# Mutational analysis of a minibinder against a bacterial protein

The target was a bacterial short chain dehydrogenase-like proteobacteria domain-containing protein.

Target sequence: MAQAVLRVDSLPASAVEAANTFHTEYLPQAVDLLEGDADNLVIVMPAAFYDHADWRRALARDLARAHTPIRVNVIGSDDPDAVTAALAYCDKARGVTGHYLPLNSLGAGDPLASSG

Starting binder sequence: QTLFEVFLELSEEQYVKVREKLAKKFNEKKKKGELTEKDKKQMKKFEKDFIKRDDYMAKKYLGDNYLGDEEEFEDDFEEDDEEEYISIVKSILN

Predicted complex (target, then binder):
């Protein structure tokens, strides 16, 4: 099984502008990956305030529906370790598609900082 | 029993089969411009519960890293009989 990953470097803080930037500058790359031999695509975006969730979820849903049976999911996080774990999850969770996964840092990575 | 609970009880293989069969059915109708209002309601219900199940599973697997969706997907005020949707799932699985 092959997972394709599209990493989005940065997006505007405004949700409308971020969606426009993604569709203008990144969507063709996503489509190119979906035309390859991957069985799932994950689009990794920077963390964003909750008001980006609607367009990110819609993007995941729209791409997943349009490219069935390839699974398409979107991750939102600035933490590389959280992204690595979520990428592994998306690859292994064979029924999961069209999903937006916002992630934060895992309890600060320092055991003392994660006491909660 | 709810559709969400049914999805949680399915094996991964069964869940994948349900998702793929439903997606194929609705995609074919959409391409032909044949989606009825009933089809659209079914699509919305299934997608909502797919997300709910997937969110639950992601929380279990990813734990503290996964934030989930901060917005509620819906108010559960809908009074529709979930038996129709469950029957469709069982029909797909035999």
């Amino acid at each position: 099984m092959a997972q394709a990953v599209l990493r989005v470097d940065s997006l505007p803080a405004s949700a409308v502008e971020a969606a426009n930037t993604f569709h203008t500058e990144y969507l063709p790359q996503a489509v190119d990956l979906l035309e390859g031999d991957a069985d799932n695509l994950v689009i990794v975006m920077p963390a964003a305030f909750y008001d980006h969730a609607d367009w990110r979820r819609a993007l995941a849903r729209d791409l997943a529906r349009a490219h069935t049976p390839i699974r398409v999911n979107v991750i939102g996080s600035d933490d590389p370790d959280a992204v690595t774990a979520a990428l592994a999850y998306c690859d292994k969770a064979r029924g999961v598609t069209g999903h937006y996964l916002p992630l934060n840092s895992l309890g600060a990575g320092d055991p003392l900082a994660s006491s909660g | 029993q709810t559709l969400f609970e049914v999805f949680l009880e399915l094996s991964e293989e069964q869940y994948v089969k349900v998702r793929e069969k439903l997606a194929k059915k609705f995609n074919e109708k959409k391409k032909k411009g044949e989606l009825t209002e009933k089809d659209k309601k079914q699509m919305k219900k299934f997608e909502k519960d797919f997300i709910k199940r997937d969110d639950y599973m992601a929380k279990k697997y990813l734990g503290d890293n996964y934030l989930g969706d901060e917005e509620e997907f819906e108010d559960d005020f809908e009074e529709d009989d979930e038996e129709e949707y469950i029957s469709i799932v069982k029909s797909i699985l035999n």

All structures and binding effects reported here, however plausible, were computed rather than measured.

## Round 1

R19N/D55E/L67M was made in the starting binder, the initial reference. Binder R19 had hydrogen-bonded to the target's G95 backbone, D55 had grazed target H99, and L67 had lain against target P102, L103 and N104, sharing a backbone hydrogen bond with P102. With these mutations, the binder's predicted hold on the target loosened greatly. No reliable pose emerged to explain the loss, and the reference was kept.

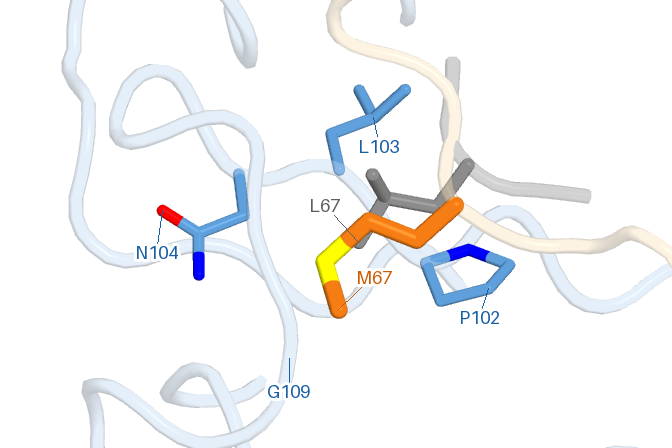
L67M near target P102, L103 and N104, with the old side chain gray, the new one orange and target residues blue. In every panel, a dashed line is a polar contact in that particular model; the text goes by what most predictions agree on, which may be fewer bonds.

## Round 2

Y66I/L67H altered the binder's loop, where Y66, next to L67, had hydrogen-bonded to target H99 and contacted target L101 and L103. The change sharply decreased predicted affinity, and the binder could not be placed with confidence. Isoleucine lacks tyrosine's ring and hydroxyl, which may have contributed.

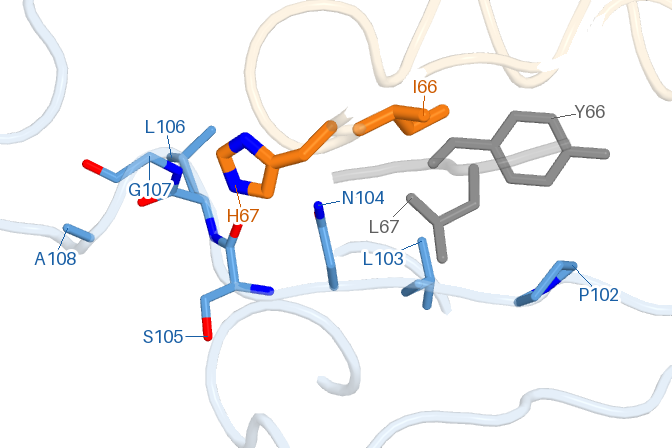
Y66I/L67H overlaid on the reference pose, near target P102, L103 and N104.

## Round 3

Before A23H/D54V/N65W, binder A23 had grazed target T68, D54 had rested against target V96 and H99, and N65 had touched target L106 while bonding backbone to backbone with target N104. According to the model, the mutations likely diminished binding greatly. The pose was uncertain, so crowding by the larger rings remained conjecture.

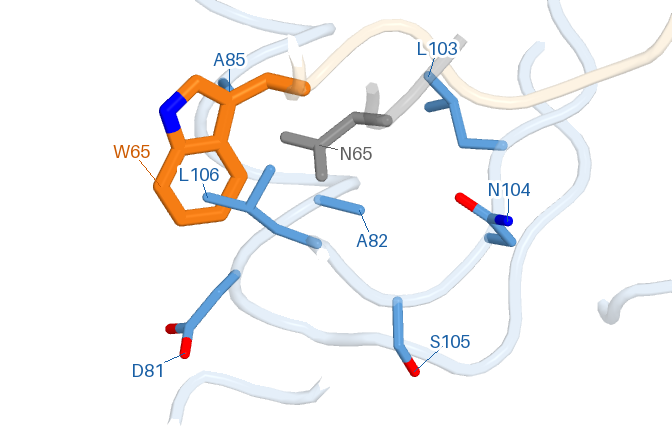
N65W overlaid on the reference pose, near target A82, N104 and L106.

## Round 4

I51W/A58G/L67D replaced binder I51, which contacted target R61, A58, which touched target Y89 and hydrogen-bonded to it through the backbone, and loop residue L67. Once the binder acquired these mutations, the modelled complex was far less stable and had no dependable pose. Glycine may have weakened the helix, or aspartate may have suited target P102 poorly.

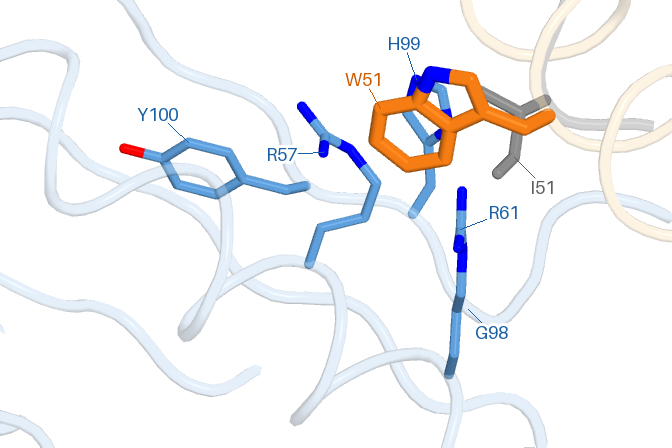
I51W overlaid on the reference pose, near target R57 and R61.

## Round 5

E12F/M57W/L67Y put aromatic rings in place of binder L67, M57, which skimmed target Y89, and E12, which lay against target R94 and hydrogen-bonded to its backbone. The predicted hold on the target loosened greatly. Added bulk was a possible cause, but no trustworthy pose was available to check.

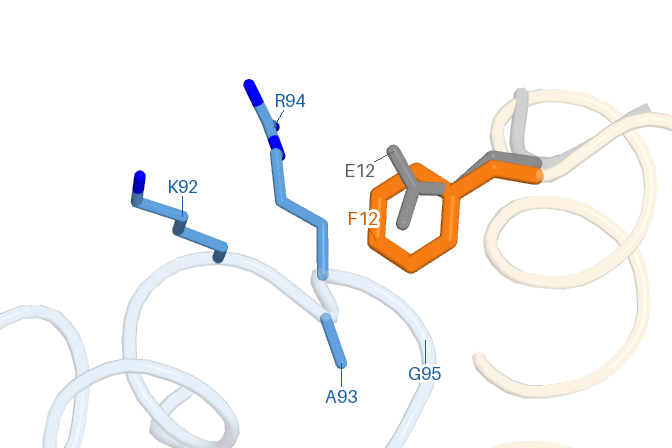
E12F overlaid on the reference pose, near target R94 and G95.

## Round 6

V16I/E47Q/M57Y changed binder V16, which touched target R94, E47, which formed a salt bridge with target R65, and the peripheral M57. The change strongly decreased computed affinity and left the pose unresolved. Neutral glutamine cannot form that salt bridge, a plausible but unisolated cause.

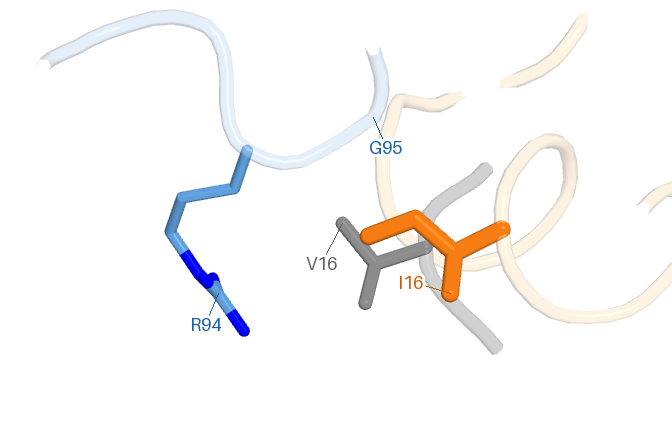
V16I beside target R94 and G95.

## Round 7

E12R/N65F/L67M reversed a binder charge beside target R94 and replaced the loop residues paired with the backbone of target N104 and P102. The model indicated that binding likely diminished greatly, and it gave no reliable placement. Repulsion between binder R12 and target R94 may have played a part.

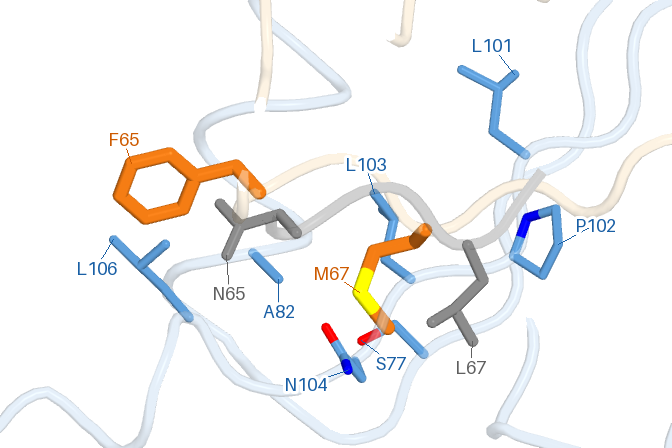
N65F/L67M overlaid on the reference pose, near target A82, P102 and N104.

## Round 8

E12G/D55T/N65V affected binder residues lying against target R94, marginally against H99, and against N104 and L106, respectively. With the binder carrying these mutations, the complex was predicted to be about as stable as before, and the reference stayed.

Binder G12 lost the hydrogen bond and only brushed target R94, while T55 remained marginal. Binder V65 kept the backbone bond and contacted target A82, L103 and L106. Better nonpolar packing there may have offset the loss at position 12.

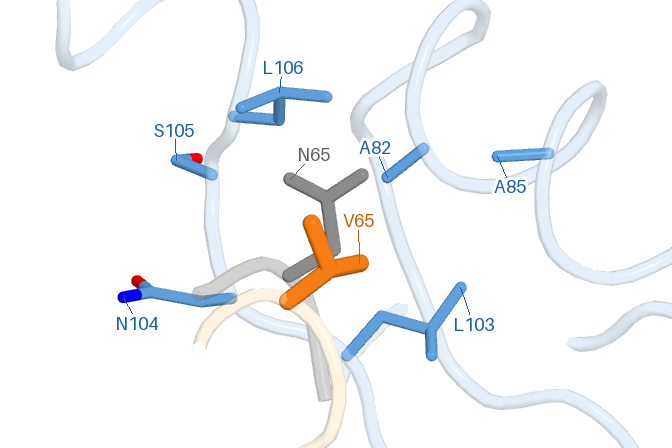
N65V among target A82, L103, N104 and L106.

## Round 9

A23H/D54H/G68Y enlarged binder D54, which sat against target V96 and H99, and A23 and G68, which lightly touched target T68 and P102, respectively. The modelled hold on the target loosened. These sites may have lacked room for rings, although the pose was too uncertain to tell.

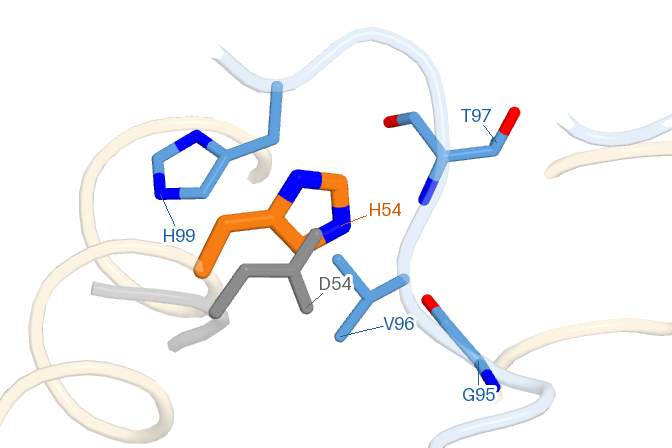
D54H near target V96, T97 and H99.

## Round 10

N27Q/L67W/D69I replaced binder N27, which had no persistent contact, L67, beside target P102, and D69, which formed a salt bridge with target R57. The change decreased predicted affinity and yielded no dependable pose. Isoleucine offered the arginine no polar partner, which may have contributed.

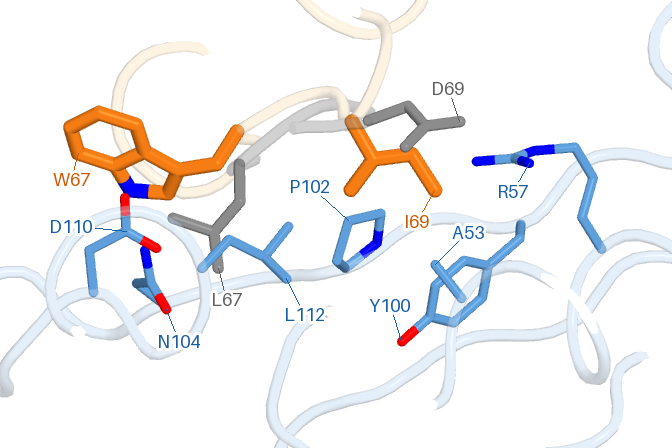
L67W/D69I near target R57, Y100 and P102.

## Round 11

Before R19E/R53E/D54P, binder R19 had bonded to the target's G95 backbone, R53 had grazed target V96, and D54 had contacted target V96 and H99. From what the model said, the mutations likely diminished binding greatly. No pose was established, but proline could have distorted the helix, and glutamate could not replace R19 as a hydrogen-bond donor.

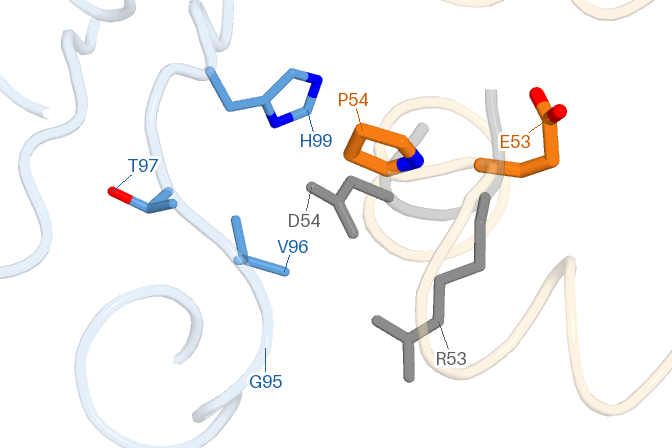
R53E/D54P near target G95, V96 and H99.

## Round 12

N65L/Y66N changed binder N65, which met target N104 and L106, and Y66, which met target H99, L101 and L103. With this pair in the binder, the computed complex was far less stable and its geometry uncertain. As in round 2, losing the tyrosine was a plausible cause, though it was not tested alone.

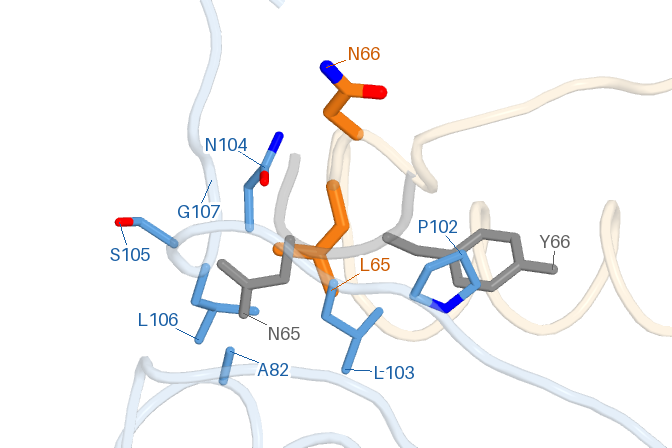
N65L/Y66N near target A82, L103 and L106.

## Round 13

A58K/L62D/F73R placed charges at binder A58, beside target Y89, at L62, nestled against target A85, A86, Y89 and L103, and at F73, which had no lasting target contact. The predicted hold loosened greatly, with no reliable pose. Burying aspartate in that largely nonpolar patch would probably have been costly.

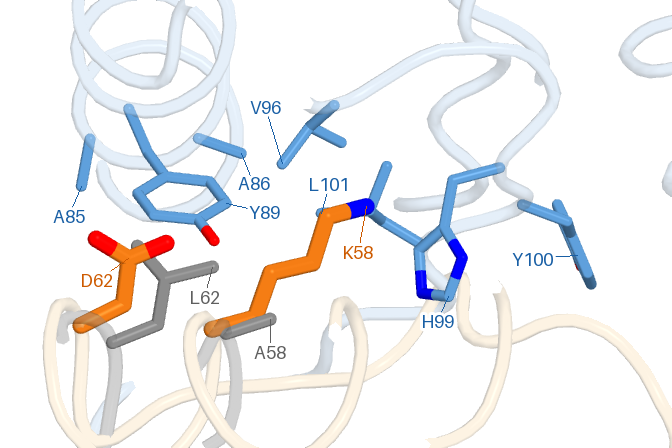
A58K/L62D overlaid on the reference pose, near target A85, A86 and Y89.

## Round 14

N65L/D69N replaced binder N65, adjoining target N104 and L106, and D69, the salt-bridge partner of target R57. The change greatly increased predicted affinity, and this variant became the reference.

Binder L65 retained the backbone bond to target N104 and contacted target A82 as well as L106. Binder N69 lay against target R57 and hydrogen-bonded to both it and the target's Y100 backbone. Binder D64 also gained a backbone hydrogen bond with target N104. Leucine probably suited the nonpolar surface, while asparagine could both donate and accept hydrogen bonds, but their contributions were not separated. The presence of N65L here further implicated Y66N in round 12.

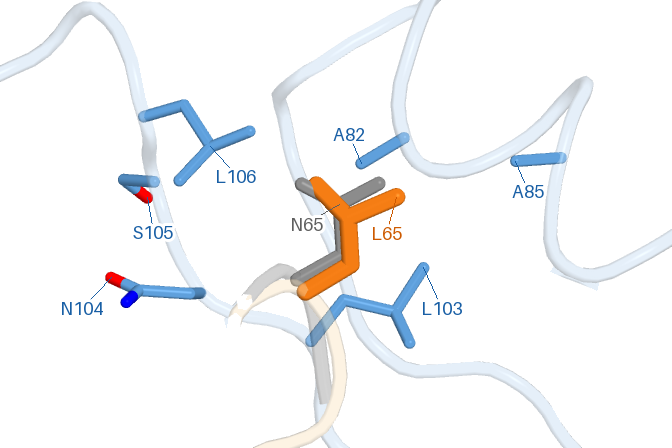
N65L among target A82, N104 and L106.

## Round 15

K30L/D54N/Y61H was made in the new reference. Binder K30 had made no persistent contact, D54 had touched target V96 and H99, and Y61 had leaned on target Y89. According to the model, the mutations likely enhanced binding, and all three were carried into the reference.

Binder N54 hydrogen-bonded to the target's T97 backbone and stayed against target H99, H61 still met target Y89, and L30 remained unengaged. Binder R19, E20 and A23 gained packing against target T97, P69 and T68, respectively, while R19 lost its bond to target G95 and A58 its packing against target Y89. The new amide may have helped seat the helices, although no variant isolated it.

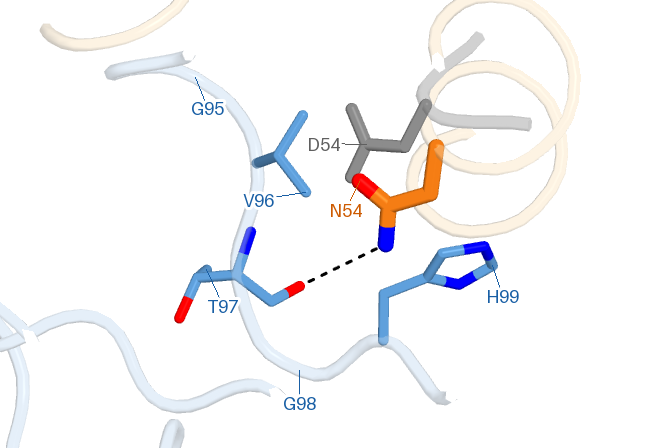
D54N beside target V96, T97 and H99.

## Round 16

E13D/F50R/L67K changed binder E13 and F50, neither in steady contact with the target, and L67, which lay along target P102 to N104. Once the binder acquired them, the predicted complex was less stable, and the reference was retained.

Binder K67 preserved the leucine's contacts, D13 formed a salt bridge with target R94, and R19 and R53 bonded to the target's G95 backbone. Binder R50 bonded to the target's T97 backbone but approached target R65. Repulsion between these arginines may have outweighed the gains.

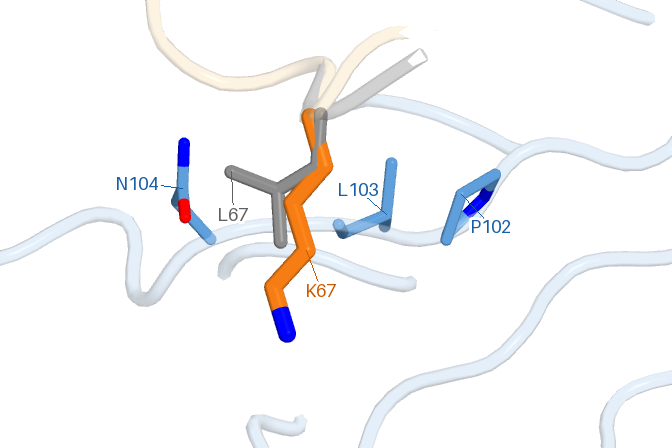
L67K beside target P102, L103 and N104.

## Round 17

N27D/L67K paired the same loop mutation with replacement of binder N27, which in this reference hydrogen-bonded to the target's R65 backbone. The predicted hold was essentially unchanged, and the reference stayed.

Binder D27 lost that contact, while K67 again kept those of leucine. Binder R19, A58 and Y66 gained contacts with target G95, Y89 and H99, respectively, perhaps compensating. Lysine's flexible hydrocarbon stem probably stood in for leucine.

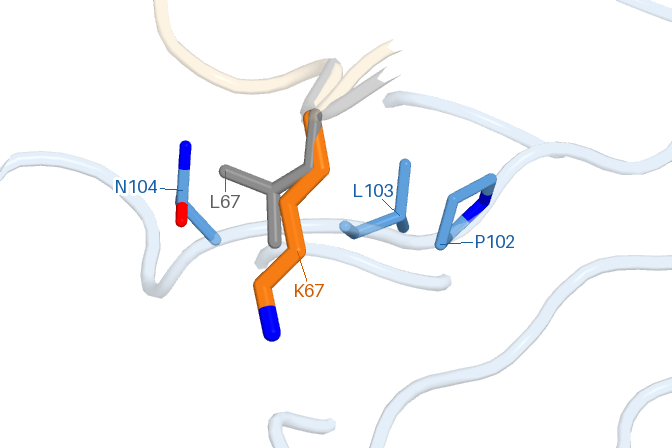
L67K with target P102, L103 and N104.

## Round 18

N27D/L65I/L67Y revisited binder N27 and L67 and changed L65, which contacted target A82, L103 and L106 and bonded to target N104. The change sharply decreased predicted affinity and was not kept.

Binder Y67 touched only target N104, having lost the backbone bond to target P102. Binder I65 kept its backbone bond but lost target L103, D27 merely grazed target R65, and A58 lost its bond to target Y89. Since N27D had been tolerated in round 17, disrupted loop pairing, perhaps from the bulky tyrosine, was the likelier cause.

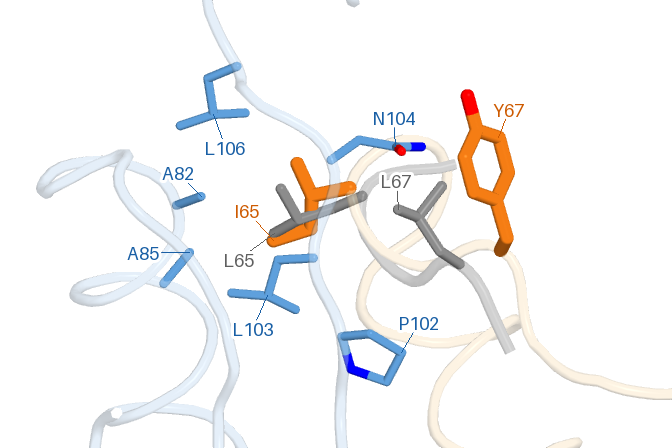
L65I/L67Y near target A82, P102, L103 and N104.

## Round 19

Before D64W/Y66N/E70Q, binder D64 and E70 had brushed target N104 and R57, respectively, while Y66 had hydrogen-bonded to target H99 and rested against target L101 and P102. The model indicated that the mutations likely diminished binding greatly, and the reference was retained. No dependable pose was available to explain the result, but as in rounds 2 and 12, the tyrosine had been removed, suggesting that its ring and hydroxyl helped anchor the loop.

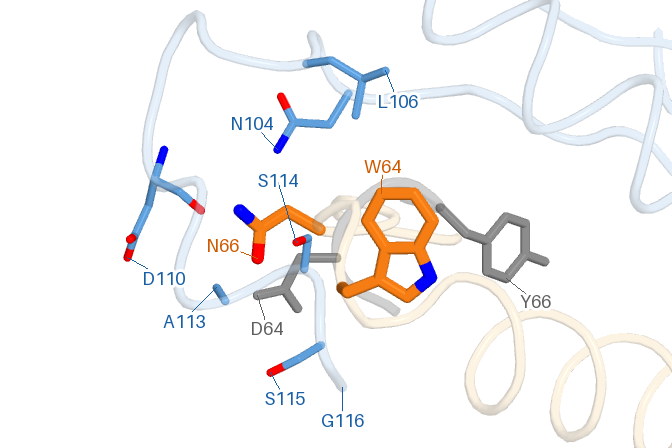
D64W/Y66N overlaid on the reference pose, near target N104 and L106.

## Final design and interface preferences

The best design was the round 15 variant, carrying K30L/D54N/Y61H/N65L/D69N. It had a confidently modelled interface and was predicted to bind far better than the starting binder.

Final binder sequence: QTLFEVFLELSEEQYVKVREKLAKKFNEKLKKGELTEKDKKQMKKFEKDFIKRNDYMAKKHLGDLYLGNEEEFEDDFEEDDEEEYISIVKSILN

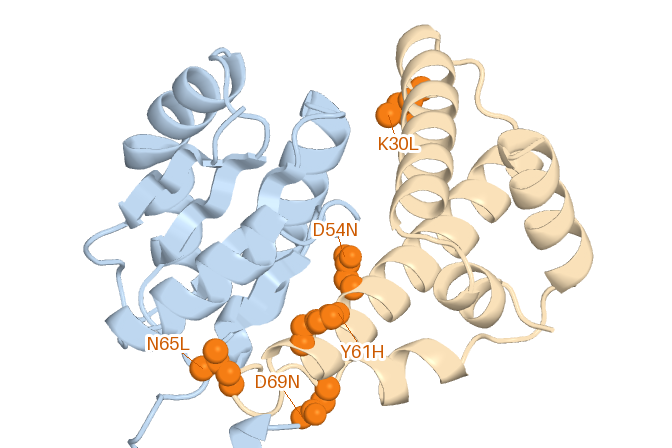
The whole final complex, with the target pale blue, the binder pale orange and side chains that differ from the start as orange spheres.

The predictions favored a binder loop whose positions 65 and 67 paired backbone to backbone with target N104 and P102. The preferred arrangement had leucine at 65 against target A82, L103 and L106, tyrosine at 66 bonded to target H99, and leucine at 67, where lysine also appeared tolerable. Asparagine at binder 54 and 69, able to bond to the target backbone, featured in the improvements, though always alongside other mutations.

On the binder's helices, the favored design placed small A58, a ring at 61 and nonpolar L62 around target Y89. It also kept acidic E47 opposite target R65, nonpolar I51 against target R61, and E12 and V16 against target R94.

The predictions disfavored variants that replaced binder Y66, put aromatic residues at 65 or 67, introduced charges at 58 and 62, placed valine, histidine or proline at 54, or brought a positive charge near target R65. Because every round combined mutations, these preferences for individual positions remained inferences.